Designing a minibinder against a NIPSNAP domain-containing protein

The target was a NIPSNAP domain-containing protein, possibly just one domain of it. The site spanned several helices and neighboring strands, mixing hydrophobic patches with charged side chains and an accessible strand edge. All structures and binding effects described here were predicted by computation, not measured in a laboratory.

Target sequence: MNLTCFIRYQIDPFQREAFQAYAEHWGRIIPRCGGHLLGYFLPHEGSNDIAWGLIGFDGLAAYEAYRARLKADPEGRENFQRAQRGRFILREERSFCEGVPGTLNLQPR

Starting minibinder, 63 residues: QDADELEEFLANFDPRKAEYFRAYRRRYPGIVFDFEIFKAFYRRNADKIRSAEDFIDFFAPFP

Predicted structure:
């Protein structure tokens, strides 16, 4: 695993529970589509509206194949549409970072 | 700035392709692009992206 996608979400703080459900759905869907989900993280202290999703991949080709499987997955499509209708994600920013060998202590499911 | 560079990148292939990116930004205004990753994905998949709708669907913000 040499790439990790860091998704920084700015969420509607009045719809925290909707985002949590969104993340729980991805928790089941992402691994079966080939994403090495490290976790979703809700705001706890500090900001009330910043959440994170961290997903590992064995390179960009694996990421492309994973996206195709997500978009074809019926539950994946429904979860995506749920976020579009509910508008609980206000801004979404993603970065791809290289993992430093030997430092990753989270185990993907 | 990165959005301007992405428009120029796409226009080098076909001026209509810059229009696809502008349509995408209107549809998903809250998405921030990584310029180098976007270019890599676009180059690998350009033949599948023949309309603004194709572009919007391909780059839809699934995790």
């Amino acid at each position: 695993m040499n790439l990790t996608c860091f998704i920084r979400y700015q969420i509607d703080p009045f719809q925290r529970e909707a985002f949590q459900a969104y993340a729980e759905h991805w928790g089941r869907i992402i691994p079966r589509c080939g994403g090495h989900l490290l976790g979703y993280f809700l705001p706890h202290e500090g900001s009330n509206d910043i959440a994170w999703g961290l997903i590992g991949f064995d390179g960009l080709a694996a990421y492309e194949a994973y996206r195709a499987r997500l978009k074809a997955d019926p539950e994946g499509r429904e979860n995506f549409q749920r976020a579009q209708r509910g508008r609980f994600i206000l801004r979404e920013e993603r970065s791809f970072c290289e993992g430093v060998p030997g430092t990753l202590n989270l185990q993907p499911r | 700035q990165d959005a301007d560079e992405l428009e120029e990148f796409l226009a080098n292939f076909d001026p209509r392709k810059a229009e696809y990116f502008r349509a995408y930004r209107r549809r998903y205004p809250g998405i921030v692009f990584d310029f180098e990753i976007f270019k890599a994905f676009y180059r690998r998949n350009a033949d599948k992206i023949r309309s603004a709708e194709d572009f919007i669907d391909f780059f839809a913000p699934f995790p």

The starting binder met the target in three places. In one loop, its Gly30 and Val32 formed backbone hydrogen bonds with target Glu92. Its third helix lay against target Leu60, Tyr63, Glu64 and Phe96. Its C-terminal tail, Ala60 to Pro63, reached a largely hydrophobic surface that included target Trp26, Ile30, Leu70 and Phe80. Each variant was made from the best design so far and compared with it.

1. F58E, F62Q and P63I together were predicted to weaken binding greatly. In the binder's tail, Phe62 had rested against target Trp26, Leu70, Lys71, Arg77 and Phe80, and Pro63 against Trp26, Ile30 and Leu70. The variant could not be placed reliably, so its contacts were unknown. Trading an aromatic ring for polar glutamine in such greasy surroundings was a plausible cause.

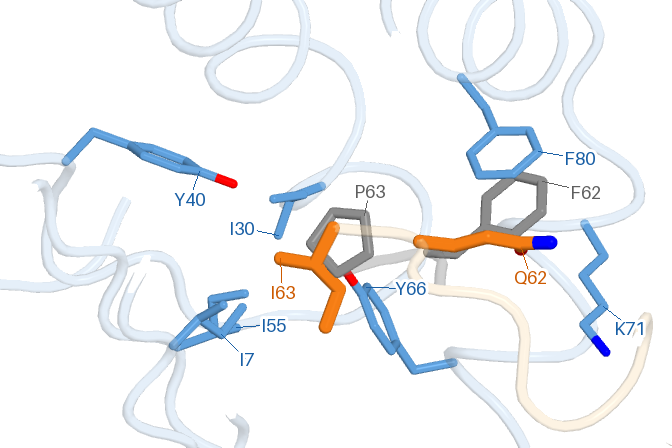
Binder substitutions P63I and F62Q, with old side chains in gray, new ones in orange, and target residues including Ile30, Tyr66 and Phe80 in blue. These views use one predicted model apiece and draw its polar contacts as dashes; a bond that most other predictions lack is treated as absent in the text.

2. F41P with P61I was predicted to diminish binding. Binder Phe41, in the third helix, had covered target Leu60, Tyr63 and Glu64, while binder Pro61 touched target Phe80. No dependable arrangement emerged for the variant. Proline lacks the backbone NH that a helix uses for hydrogen bonding, so it may have distorted this one, while isoleucine may have loosened the tail.

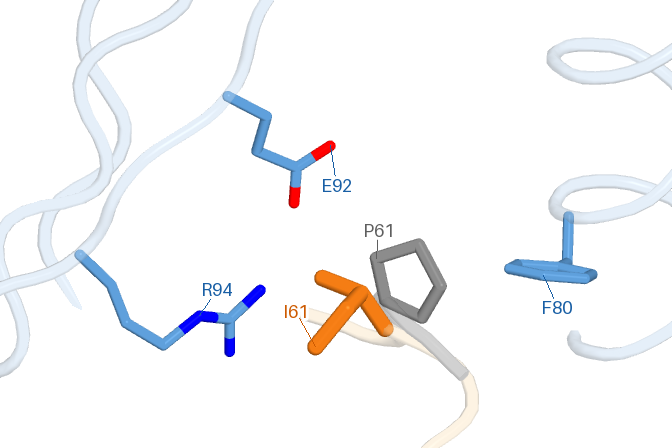
Binder substitution P61I with target Phe80, Glu92 and Arg94.

3. Pairing F58Y with F62Q was predicted to weaken binding. Binder Phe58, in the fourth helix, had hydrogen-bonded to target Arg67 and Lys71 through its backbone, which tyrosine could in principle also do. That made the lost ring at position 62 the likelier culprit, although the modelled complex was too uncertain to confirm it.

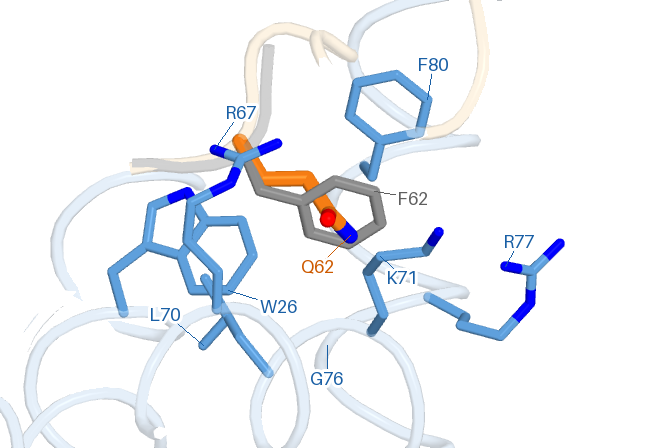
Binder substitution F62Q among target residues including Trp26, Leu70, Lys71 and Phe80.

4. The variant carrying Y28N and P63D was predicted to diminish binding. It removed the ring of binder Tyr28, a loop residue that had leaned on target Phe80, and put a negative charge where proline had met target Trp26, Ile30 and Leu70. Either change could have cost hydrophobic contact, but the new geometry remained unresolved.

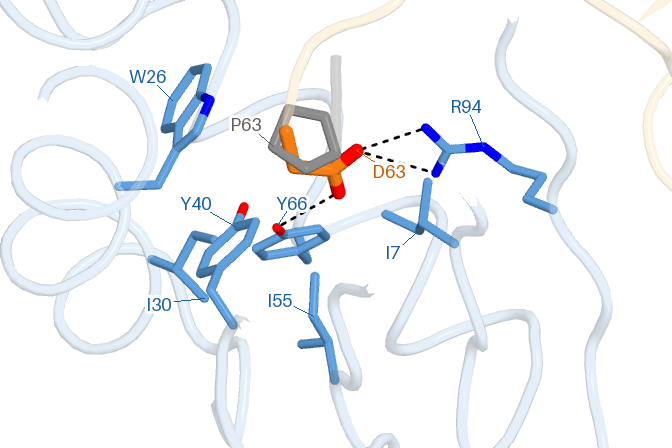
Binder substitution P63D with target residues including Trp26, Ile30 and Tyr66.

5. F58E and A60E were predicted to leave binding about the same. Binder Glu58 kept the backbone hydrogen bonds to target Arg67 and Lys71, suggesting that a ring was not essential there. Binder Glu60 retained alanine's contacts and added a salt bridge to target Arg77, without a net benefit. The starting sequence remained the best design so far.

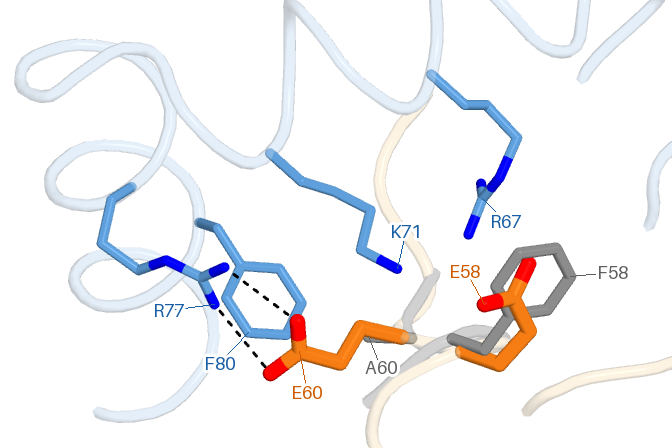
Binder substitutions A60E and F58E with target Arg67, Lys71, Arg77 and Phe80.

6. I31V, F59Q and F62Y were together predicted to boost binding. Binder Val31 touched target Glu92 as isoleucine had, and Gln59, like the phenylalanine before it, only grazed the target. Binder Tyr62 kept a ring against target Trp26, Leu70, Lys71 and Phe80, lost contact with Arg77, and lay against Arg67 instead of hydrogen-bonding to it. Preserving the aromatic contact probably mattered, but the contacts did not single out a source of the gain. All three substitutions were carried forward.

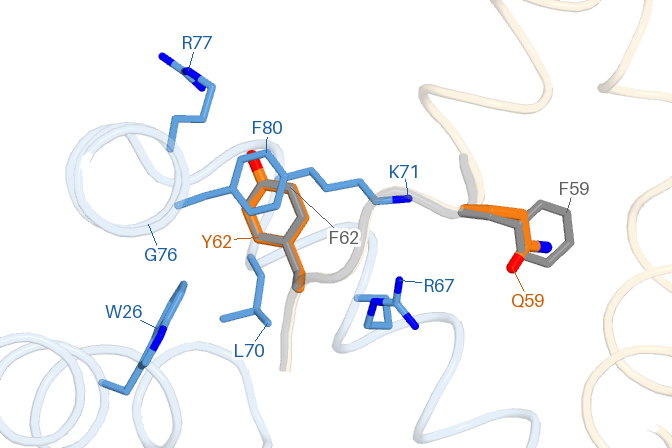
Binder substitutions F62Y and F59Q with target residues including Trp26, Arg67, Leu70 and Phe80.

7. F58L plus P61R was predicted to diminish binding sharply. Binder Phe58 had offered a backbone hydrogen bond to target Lys71, and Pro61 had sat against target Phe80. The variant had no trustworthy placement. Since position 58 had already accommodated glutamate, suspicion fell on exchanging the compact, rigid proline for a flexible, positive arginine near several basic target residues.

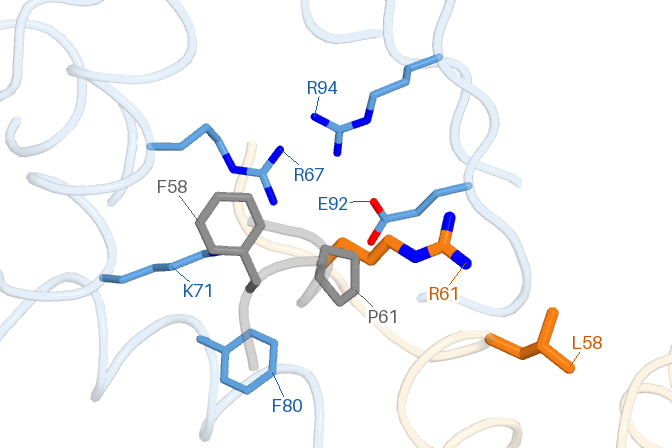
Binder substitutions P61R and F58L with target residues including Arg67, Lys71 and Phe80.

8. With R27Q and F41M, predicted binding was essentially unchanged. Binder Gln27, in the second helix, gave up arginine's hydrogen bond to target Gln84. Binder Met41 kept the contacts with target Tyr63 and Glu64 and reached Leu60, which Phe41 no longer touched in the best design so far. Binder Val32 and Asp34 also gained backbone hydrogen bonds with target Arg94. Gains and losses may have cancelled, and neither substitution was kept.

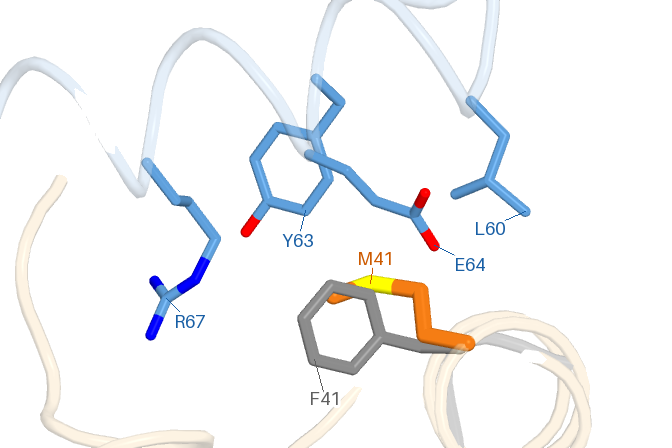
Binder substitution F41M with target Leu60, Tyr63, Glu64 and Arg67.

9. Y28I and A40G were predicted to weaken binding severely. Binder Tyr28 had lain against target Phe80 and Gln84, whereas Ala40 only brushed target Leu60. The new contacts could not be established. Branched isoleucine may have been a poor stand-in for a flat ring, and glycine may have destabilized the binder's third helix.

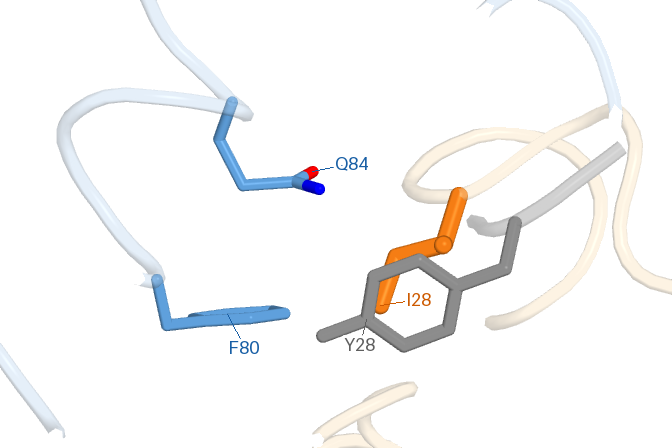
Binder substitution Y28I with target Phe80 and Gln84.

10. A3D with F41L was predicted to strengthen binding. Binder position 3, in the first helix, made no lasting target contact before or after. Binder Leu41 added target Leu60 to the contacts with Tyr63 and Glu64, and binder Val32 and Asp34 gained backbone hydrogen bonds with target Arg94. The smaller hydrophobic side chain may have helped the loop settle along the target's strand. However, variant 8 made similar contacts without improving, and Asp3 could have contributed indirectly. Both substitutions joined the best design so far.

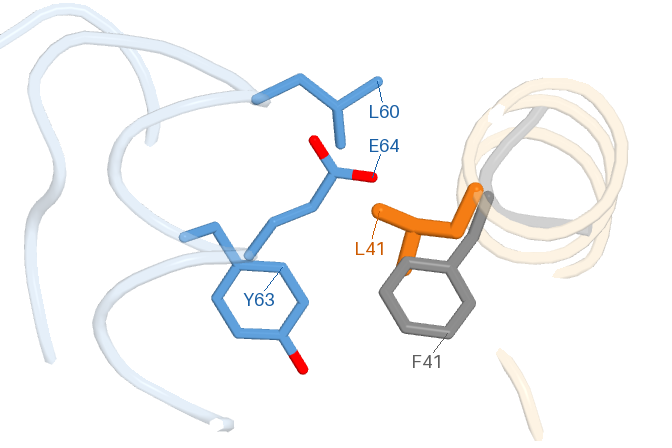
Binder substitution F41L with target Leu60, Tyr63 and Glu64.

11. Y62F and P63A made little difference to predicted binding. Binder Phe62 still presented a ring to target Leu70, Lys71 and Phe80, though it no longer touched Trp26. Binder Ala63 lost proline's contacts with target Ile30 and Leu70 but kept Trp26 and the backbone hydrogen bond to Tyr66. The tail apparently tolerated either ring followed by a small nonpolar residue. Neither change was retained.

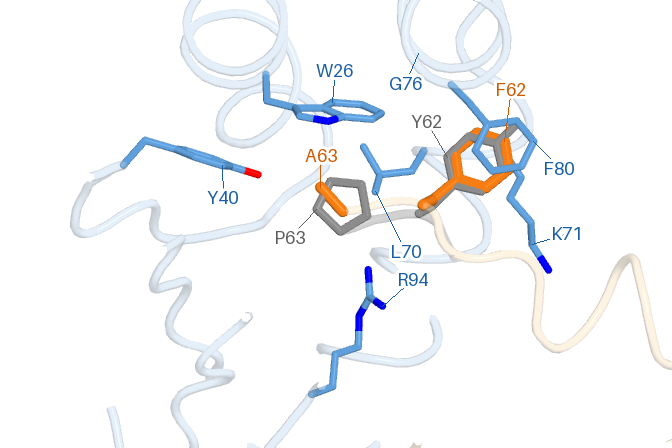
Binder substitutions Y62F and P63A with target residues including Trp26, Leu70 and Phe80.

12. Y28F and I37T were predicted to leave binding roughly level. Binder Phe28 met target Phe80 and Gln84 just as tyrosine had, suggesting that the hydroxyl was dispensable. In the third helix, binder Thr37 preserved the contact with target Phe96, perhaps because it shares isoleucine's branched shape. The best design so far stayed as it was.

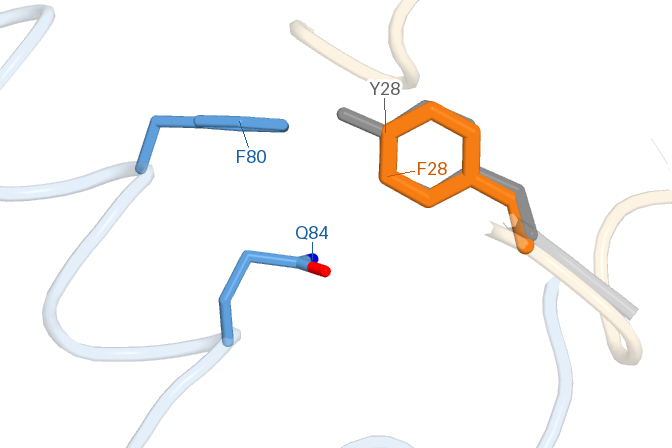
Binder substitution Y28F with target Phe80 and Gln84.

13. Combining R44W and Y62H was predicted to diminish binding greatly. Binder Arg44, in the third helix, had touched target Leu60 and formed a salt bridge with Glu64, which neutral tryptophan cannot make. Histidine is smaller and more polar than tyrosine, and may have suited target Trp26, Leu70 and Phe80 less well. With no reliable model of the complex, both explanations remained tentative.

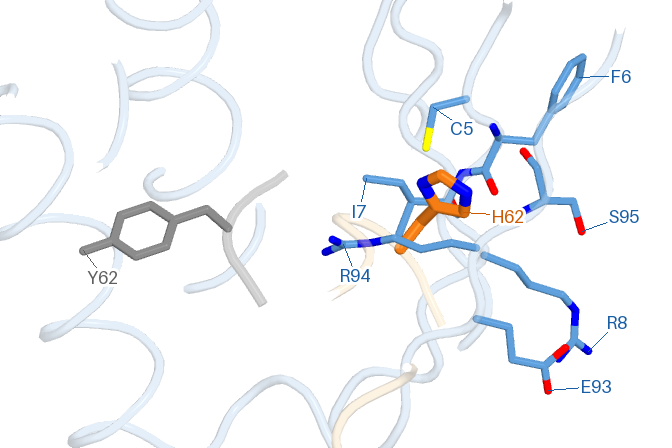
Binder substitution Y62H, with the variant laid onto the earlier design's pose, and target residues including Ile7, Glu93 and Arg94.

14. V32R, L41E and P61D were predicted to weaken binding drastically. Each put a charge in place of a nonpolar binder residue: Val32 along target Glu92 to Arg94, Leu41 against target Leu60, Tyr63 and Glu64, and Pro61 against target Phe80. The variant's position on the target was unclear. Repulsion between binder Glu41 and target Glu64 was one possible cause, but all three contact regions had changed at once.

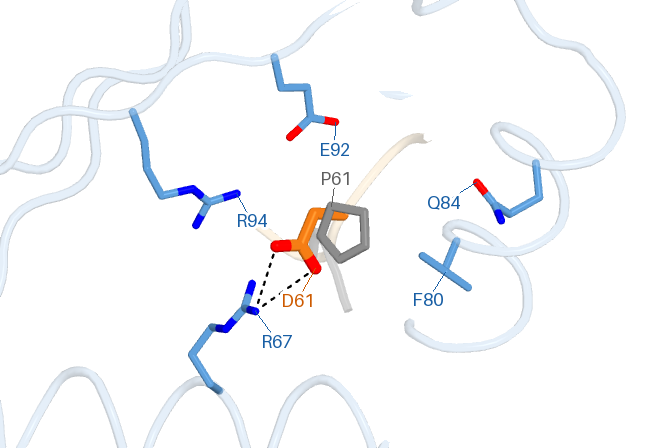
Binder substitution P61D with target residues including Phe80, Glu92 and Arg94.

15. F58H, P61L and Y62H were predicted to diminish binding by a wide margin. Binder Phe58 had made a backbone hydrogen bond to target Arg67, while Pro61 and Tyr62 both touched target Phe80. No convincing binding geometry was found. As in earlier variants, losing proline's rigidity or the larger, less polar ring may have unsettled the tail.

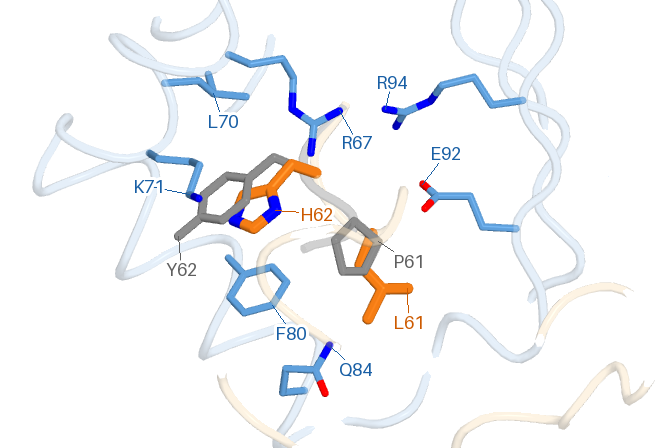
Binder substitutions Y62H and P61L with target residues including Leu70, Lys71 and Phe80.

16. L6I with Q59F was predicted to boost binding. Binder position 6, in the first helix, had no persistent target contact with either side chain. The restored Phe59 only skimmed target Arg67 and Lys71, much as glutamine had skimmed Arg67, and binder Ala60 regained contact with target Phe80. These small shifts did not clearly explain the gain. Both substitutions were kept.

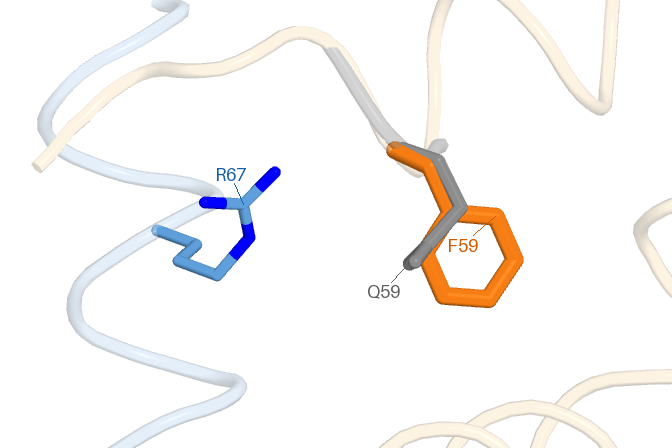
Binder substitution Q59F with target Arg67.

Variant 16 was the best design overall. Its net changes, A3D, L6I, I31V, F41L and F62Y, were together predicted to strengthen binding greatly over the start.

Final sequence: QDDDEIEEFLANFDPRKAEYFRAYRRRYPGVVFDFEIFKALYRRNADKIRSAEDFIDFFAPYP

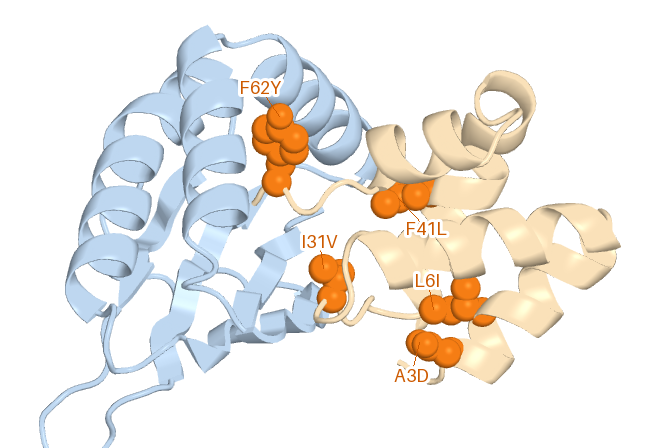
The whole final complex, with the target in pale blue, the binder in pale orange, and side chains that differ from the start as orange spheres.

For this target, the predictions favored a binder tail with proline at 61, tyrosine or phenylalanine at 62, and proline or alanine at 63, covering the surface around target Trp26, Leu70 and Phe80. They also favored an aromatic ring at binder position 28, against target Phe80 and Gln84. On the third helix, the best design placed hydrophobic Leu41 against target Leu60 and Tyr63, and positive Arg44 beside target Glu64. Backbone hydrogen bonds supplied much of the rest, joining binder Gly30, Val32 and Asp34 to target Glu92 and Arg94, and binder position 58 to target Arg67 and Lys71.

The predictions argued against replacing binder Pro61, and against glutamine or histidine at 62, aspartate or isoleucine at 63, proline or glutamate at 41, and losing the ring at 28 or the charge at 44. Every variant combined substitutions, so these preferences were inferred from patterns rather than isolated one by one.